Researcher: The target is a putative nucleotidyltransferase with an HDIG domain, from Actinomycetes: MSAEQAKSAAKGLLEAGLPRRWAHTQGVAARARSIAPALAEDAELVEVAAWLHDIGYAPVVRATEFHPLDGARYLRDVLEVDEVVCRLVAHHTGALIEAEERGIIELADEFPLPEQQLLEALTYCDMTADVDGRPVDVDERLGEILTRYPSDHVVHRSILRSRPALRAAAGNVLRRISRCTATARDCCSDRSVDAWTGPSAGR

The starting minibinder is: SIRKLKRMARKALRSGNVKEIKAAIINLNIFLTVHPPDSSDRQELIDLLQELLEALADHDDHDDDDDDDDDDYDDDDYDDF

This is the structural model for those sequences.
């Protein structure tokens, strides 16, 4: 699946009925594109997952009221999308902890955890786009979620438990971005012509 | 899968339920977007999509259907972020 196909699918599922969720999705995808140099060969895969991560909110997808699971099942069963994308959507942004808080016990058995660096990249993108798709700091995003949901709400409890891992994921991605930027400057400051000019990043 | 899509589309056509017909159209269009045509099964899906579009057109109550189910846009109803 290409990023363009994933965008078209997400637009068809979200834009008309959930325009704010669609705006957020565009923001998460924009974050994925902005970090693409640090992701190298995984850049298109993470952008695909970014476009599709919240499709479980769509009325035609919704089944259990748990959007990571509903989205992943739709991708697997209806659209027959690659397993790695299904696993990324199933586990995005601390979904395993939230599933536990909701009493949903089948998530990890049905969808194995994806590769950690892929999941961290998607989590960073989701946690650095606000509800309207604008860029935001991860701590501001966490604070907004914790304020929006009362302390006895399942989302509030889940976010408190996930917060160390969500912050760690963002930190890991930021270090990858810094390493990529430093390496690109070293290469580009000299003789190498266009190690980074790949409008056909291939993903 | 193709088999699930066919079953869903045929159920919607049998029921005549506008909500089910619209859902089937969305699902078929998205599947056809992400899976380019190259099989006879795909042609069956295209034919079913055409039947659904005709059924929707025949169910043509134009004046008063759009404001009745407007709980589909509500940020406060989301259990997630």
């Amino acid at each position: 699946m290409s990023a363009e196909q994933a965008k078209s699918a997400a637009k068809g599922l979200l834009e008309a009925g959930l325009p704010r969720r669609w705006a957020h999705t565009q923001g998460v995808a924009a974050r994925a594109r902005s970090i693409a140099p640090a992701l190298a060969e995984d850049a298109e895969l993470v952008e695909v997952a970014a476009w599709l991560h919240d499709i479980g909110y769509a009325p035609v997808v919704r089944a259990t009221e748990f959007h990571p699971l509903d989205g992943a099942r739709y991708l697997r069963d209806v659209l027959e999308v690659d397993e790695v994308v299904c696993r990324l959507v199933a586990h995005h942004t601390g979904a395993l902890i939230e599933a536990e808080e909701r009493g949903i016990i089948e998530l990890a058995d049905e969808f194995p955890l994806p590769e950690q660096q892929l999941l961290e990249a998607l989590t960073y993108c989701d946690m650095t786009a606000d509800v309207d798709g604008r860029p935001v700091d991860v701590d501001e995003r966490l604070g907004e979620i914790l304020t929006r949901y009362p302390s006895d709400h399942v989302v509030h409890r889940s976010i408190l438990r996930s917060r160390p891992a969500l912050r760690a994921a963002a930190g890991n991605v930021l270090r990858r971005i810094s390493r990529c930027t430093a390496t690109a400057r070293d290469c580009c400051s000299d003789r190498s012509v266009d190690a980074w000019t790949g409008p056909s990043a291939g993903r | 899968s193709i088999r699930k899509l066919k079953r869903m589309a045929r159920k919607a056509l049998r029921s005549g339920n506008v909500k089910e017909i619209k859902a089937a159209i969305i699902n078929l269009n998205i599947f056809l977007t992400v899976h380019p045509p190259d099989s006879s099964d795909r042609q069956e899906l295209i034919d079913l999509l055409q039947e659904l579009l005709e059924a929707l057109a025949d169910h043509d109550d134009h004046d008063d259907d759009d404001d009745d189910d407007d709980d589909d846009y509500d940020d406060d109803d989301y259990d997630d972020f």

Where do they meet?

Modeller: The binder's second helix lies against target Met1, Ala9, Leu13, Val60, Tyr74 and Leu79. Its acidic tail reaches target Arg21, Arg102 and Tyr149, ending with Phe81 against target Thr93, Ile145, Val155 and Ile159. Every structure and outcome here is computed, and none is measured. Each step is compared with the reference, the best design so far.

Researcher: The first substitution is binder Ser1 to Met. The serine makes a backbone-to-backbone hydrogen bond with target Asp77. What happens?

Modeller: The modelled interface deteriorates, so Ser1 stays. Methionine rests against target Asp77 and Glu80, and binder Tyr73 picks up target Gly17 and Pro59, but the hydrogen bond disappears. A greasy side chain between two acids is probably poor compensation.

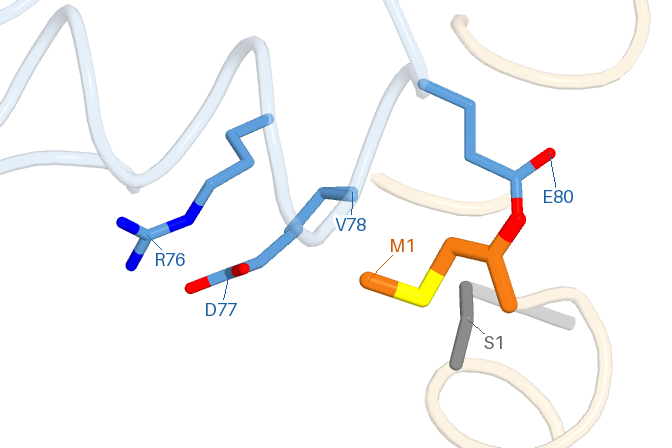
Ser1 to Met near target Asp77 and Glu80, with the old side chain gray, the new one orange and target residues blue. In every panel, a dashed line is a polar contact in that particular model; the text counts only contacts that most of the models share.

Researcher: Next is Asp80 to Arg in the binder's tail. The aspartate touches target Tyr57 and His67, hydrogen-bonds with His67 and Tyr149, and forms a salt bridge with Arg102, though it sits near the like charge of Glu98.

Modeller: Predicted affinity holds steady, and the reference stands. Arginine loses the salt bridge and lies against target Arg21, another like charge, with backbone hydrogen bonds to Arg148 and Tyr149. The tail seems able to settle in alternative ways.

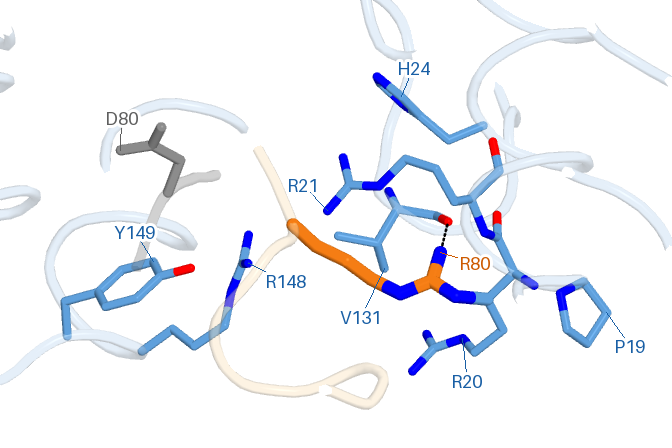
Asp80 to Arg near target Arg21, Arg148 and Tyr149, with the old binder laid onto the new pose.

Researcher: And binder Asp76 to Val, where the tail has no steady hold on the target?

Modeller: The modelled interaction is about the same, so Asp76 remains. Valine finds no lasting partner either, which probably explains the indifference.

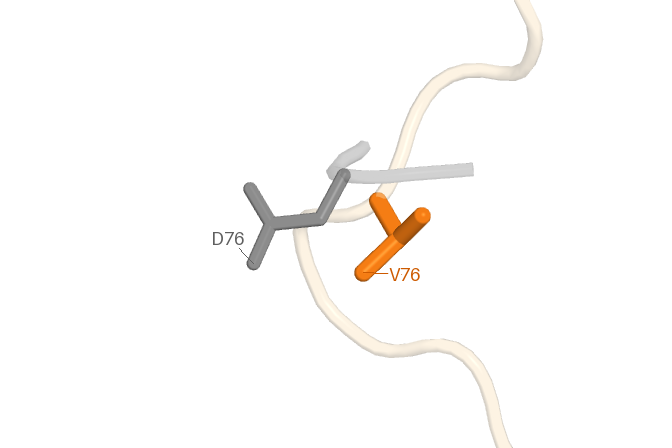
Asp76 to Val, with no target residue close enough to draw.

Researcher: In the binder's second helix, Ile30 nestles against target Ala9, Leu13 and Leu79. What does Ile30 to Ala do?

Modeller: It is predicted to strengthen binding, and this design becomes the reference. Alanine keeps only Leu79, but binder Thr33 now meets target Gln5 and Ser8, with a backbone hydrogen bond to Gln5. Removing bulk may let the helix sit closer, gaining more nearby than it loses locally.

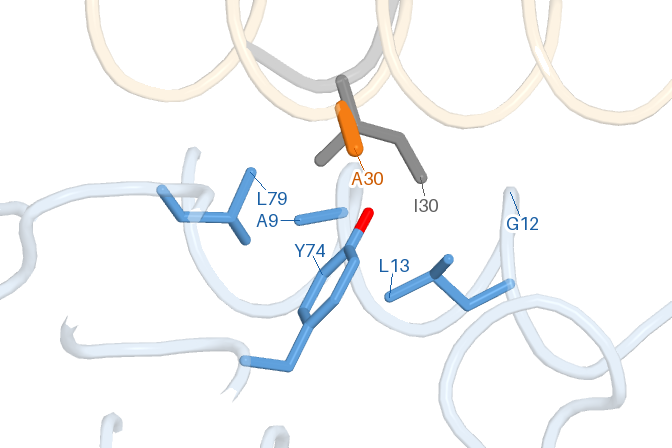
Ile30 to Ala beside target Ala9, Leu13 and Leu79.

Researcher: Its neighbour Phe31 also leans on target Leu79. How does Phe31 to Leu fare?

Modeller: Predicted affinity falls sharply, and Phe31 is retained. Leucine still touches Leu79, and binder Val34 joins it, but Ala30 loses its contact there. The broad aromatic ring may seat the helix in a way that leucine cannot.

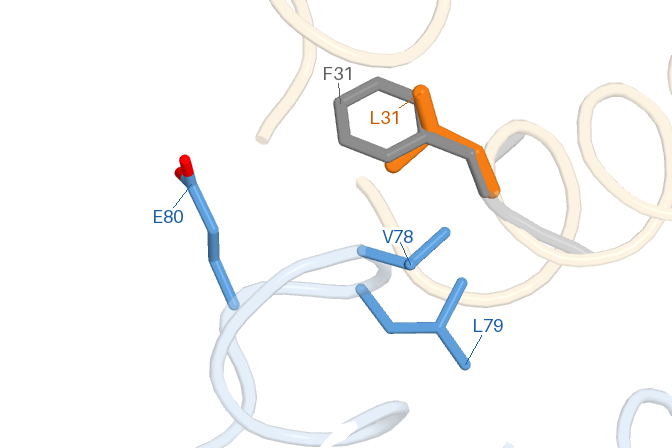
Phe31 to Leu beside target Val78, Leu79 and Glu80.

Researcher: Earlier in that helix, Ala23 only grazes target Val60. What about Ala23 to Glu?

Modeller: The modelled interface is no better or worse, so alanine stays. The pose shifts, and both Glu23 and binder Asn27 rest against Val60, yet the added contact brings no evident gain.

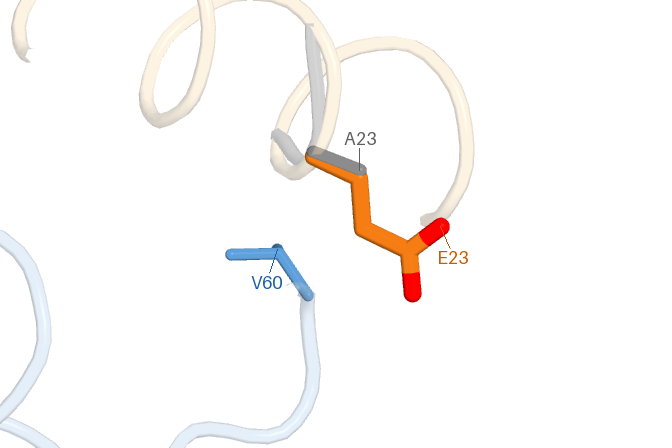
Ala23 to Glu beside target Val60.

Researcher: Binder Asn27, on the same helix, hydrogen-bonds to target Tyr74. Suppose we take Asn27 to Glu.

Modeller: That is predicted to impair binding severely, and it is dropped. No reliable pose emerges, so there are no new contacts to read. A negative charge may be costly beside the largely nonpolar surface of target Val60, Tyr74 and Val78.

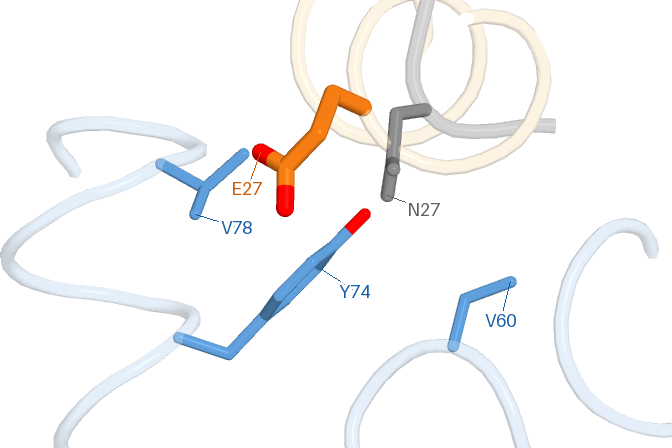
Asn27 to Glu near target Val60, Tyr74 and Val78, with the variant laid onto the earlier design's pose.

Researcher: Back in the tail, consider Asp80 to Tyr. In the reference, the aspartate pairs with target Arg102, lies near Glu98 and has a backbone hydrogen bond with Tyr149.

Modeller: Predicted affinity is essentially unchanged, and Asp80 stays. Tyrosine trades those contacts for packing against target Arg148, again suggesting that the salt bridge is dispensable.

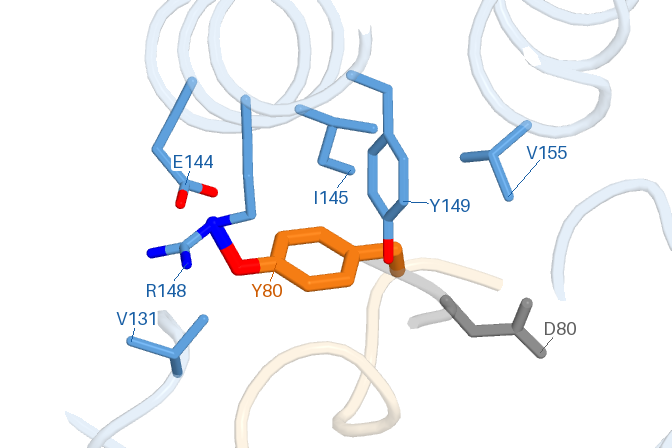
Asp80 to Tyr near target Arg148 and Tyr149, with the old binder laid onto the new pose.

Researcher: And Asp80 to Glu, lengthening that same partner of target Arg102 while keeping its charge?

Modeller: The modelled interaction stays level, as does the reference. Glutamate preserves the old contacts, adds hydrogen bonds with target Tyr57 and Arg148, and touches Val155, while binder His35 meets target Glu80. Contacts made by a presumably mobile tail may count for little.

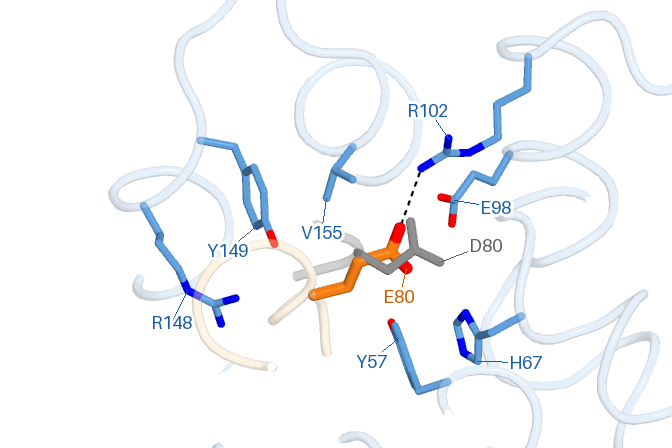
Asp80 to Glu among target Tyr57, Glu98, Arg102, Arg148 and Tyr149.

Researcher: Ile26, in the binder's second helix, sits against target Val60. What comes of Ile26 to Tyr?

Modeller: The modelled interface deteriorates badly, so isoleucine is kept. The variant has no trustworthy pose. The long ring with its polar tip may not fit where a compact hydrophobic side chain does.

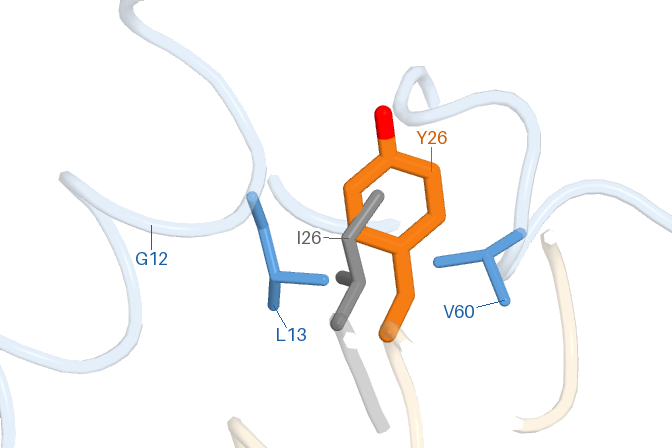
Ile26 to Tyr near target Gly12, Leu13 and Val60.

Researcher: Now binder Asn27 to His, replacing the amide that hydrogen-bonds to target Tyr74.

Modeller: Predicted affinity rises, and His27 joins Ala30 in the reference. Histidine keeps the hydrogen bond and also packs against target Tyr74 and Val60. Its ring probably adds surface while remaining largely neutral, unlike glutamate.

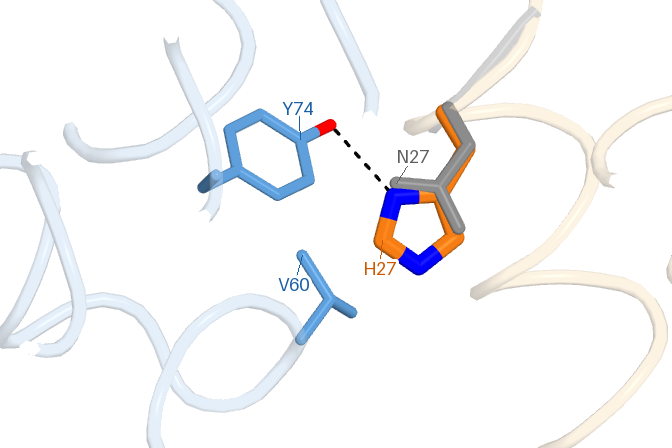
Asn27 to His beside target Val60 and Tyr74.

Researcher: In the tail, Asp79 has a salt bridge with target Arg102 and a backbone hydrogen bond with Tyr57. How about Asp79 to Leu?

Modeller: No real change in binding is predicted, and Asp79 remains. Leucine lies against Tyr57 and forms a backbone hydrogen bond with target Tyr149, perhaps offsetting the lost charge pair.

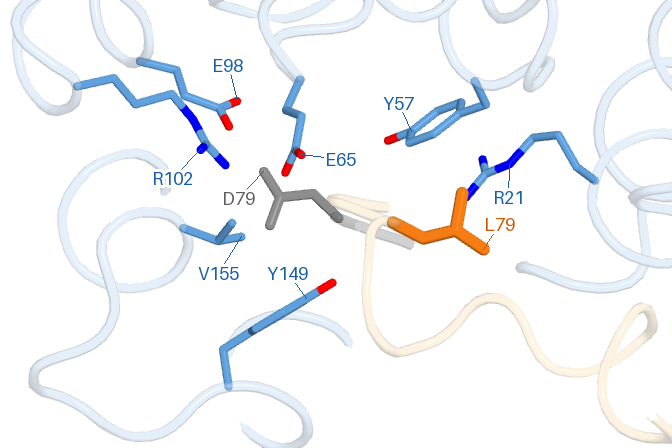
Asp79 to Leu near target Tyr57, Arg102 and Tyr149.

Researcher: What of Asp72 to Ala, at a tail position without a persistent target contact?

Modeller: Predicted affinity hardly moves, so the substitution is not adopted. Alanine is just as unengaged, and the charge here seems to matter little.

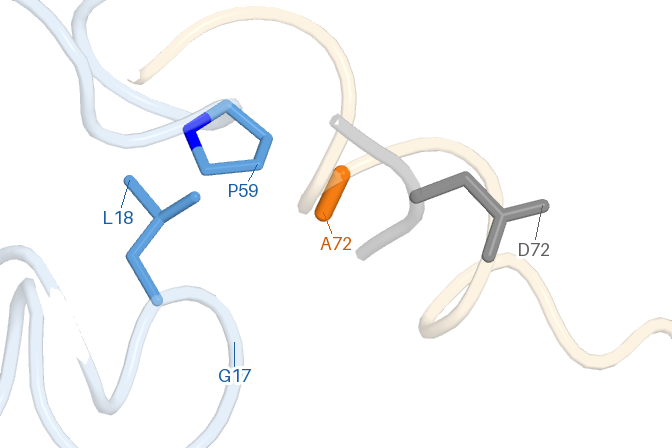
Asp72 to Ala near target Gly17, Leu18 and Pro59, with the old binder laid onto the new pose.

Researcher: Then binder Phe31 to Ala, removing the ring that rests on target Leu79?

Modeller: The modelled interaction gets much weaker, and Phe31 stays. Alanine scarcely reaches Leu79, and binder Ala30 again loses it. Both smaller replacements disturb this neighbour, which suggests that the ring supports the local packing.

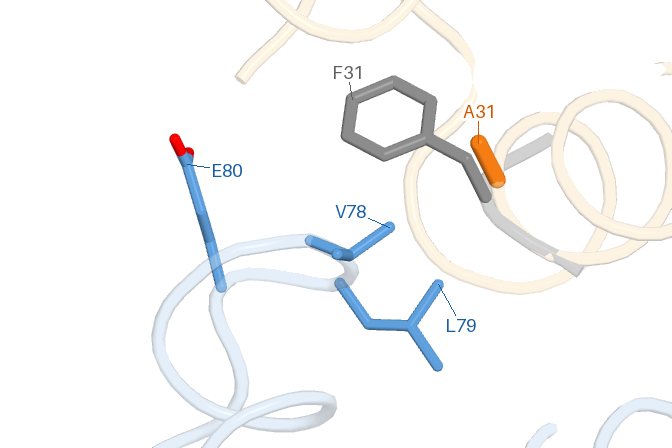
Phe31 to Ala beside target Val78, Leu79 and Glu80.

Researcher: Binder Asp77, in the tail, has no stable target partner. What follows from Asp77 to Phe?

Modeller: The modelled interface is much as before, and the reference is unaltered. The ring finds no steady contact, so its hydrophobic surface apparently goes unused.

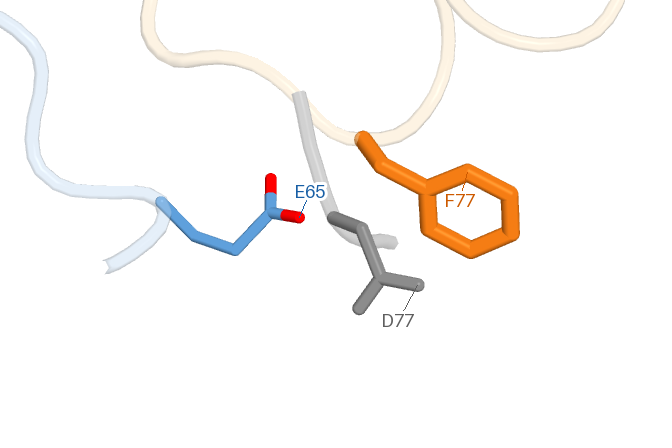
Asp77 to Phe near target Glu65.

Researcher: Which design comes out best overall?

Modeller: The one carrying Ile30 to Ala and Asn27 to His. Its predicted affinity is far above the starting design's, and its interface is modelled with confidence. Its sequence is: SIRKLKRMARKALRSGNVKEIKAAIIHLNAFLTVHPPDSSDRQELIDLLQELLEALADHDDHDDDDDDDDDDYDDDDYDDF

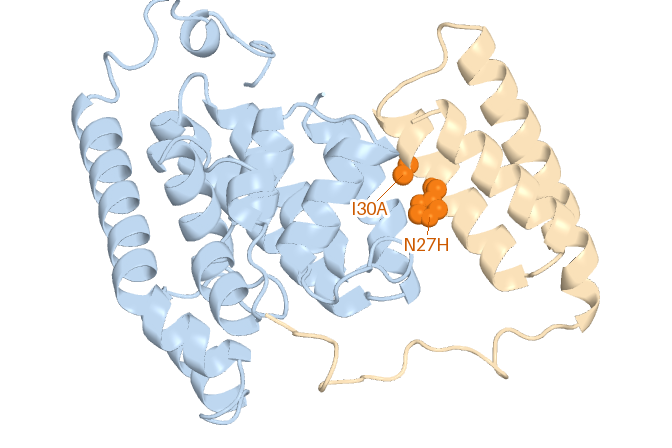
The final complex, with the target pale blue, the binder pale orange and the side chains that differ from the start as orange spheres.

Researcher: So what does this target want from a binder?

Modeller: The predictions favor a closely fitted second helix: a compact hydrophobic Ile26 on target Val60, a hydrogen-bonding ring at His27 against target Tyr74, and a small Ala30 beside an aromatic Phe31 on target Leu79. Binder Thr33, Val34, His35 and Phe81 also make contacts, but their preferences are untested. The tail tolerates each substitution tried, without a predicted gain. The predictions argue against methionine at binder position 1, a bulky tyrosine at 26, a negative charge at 27 and shrinking the side chain at 31.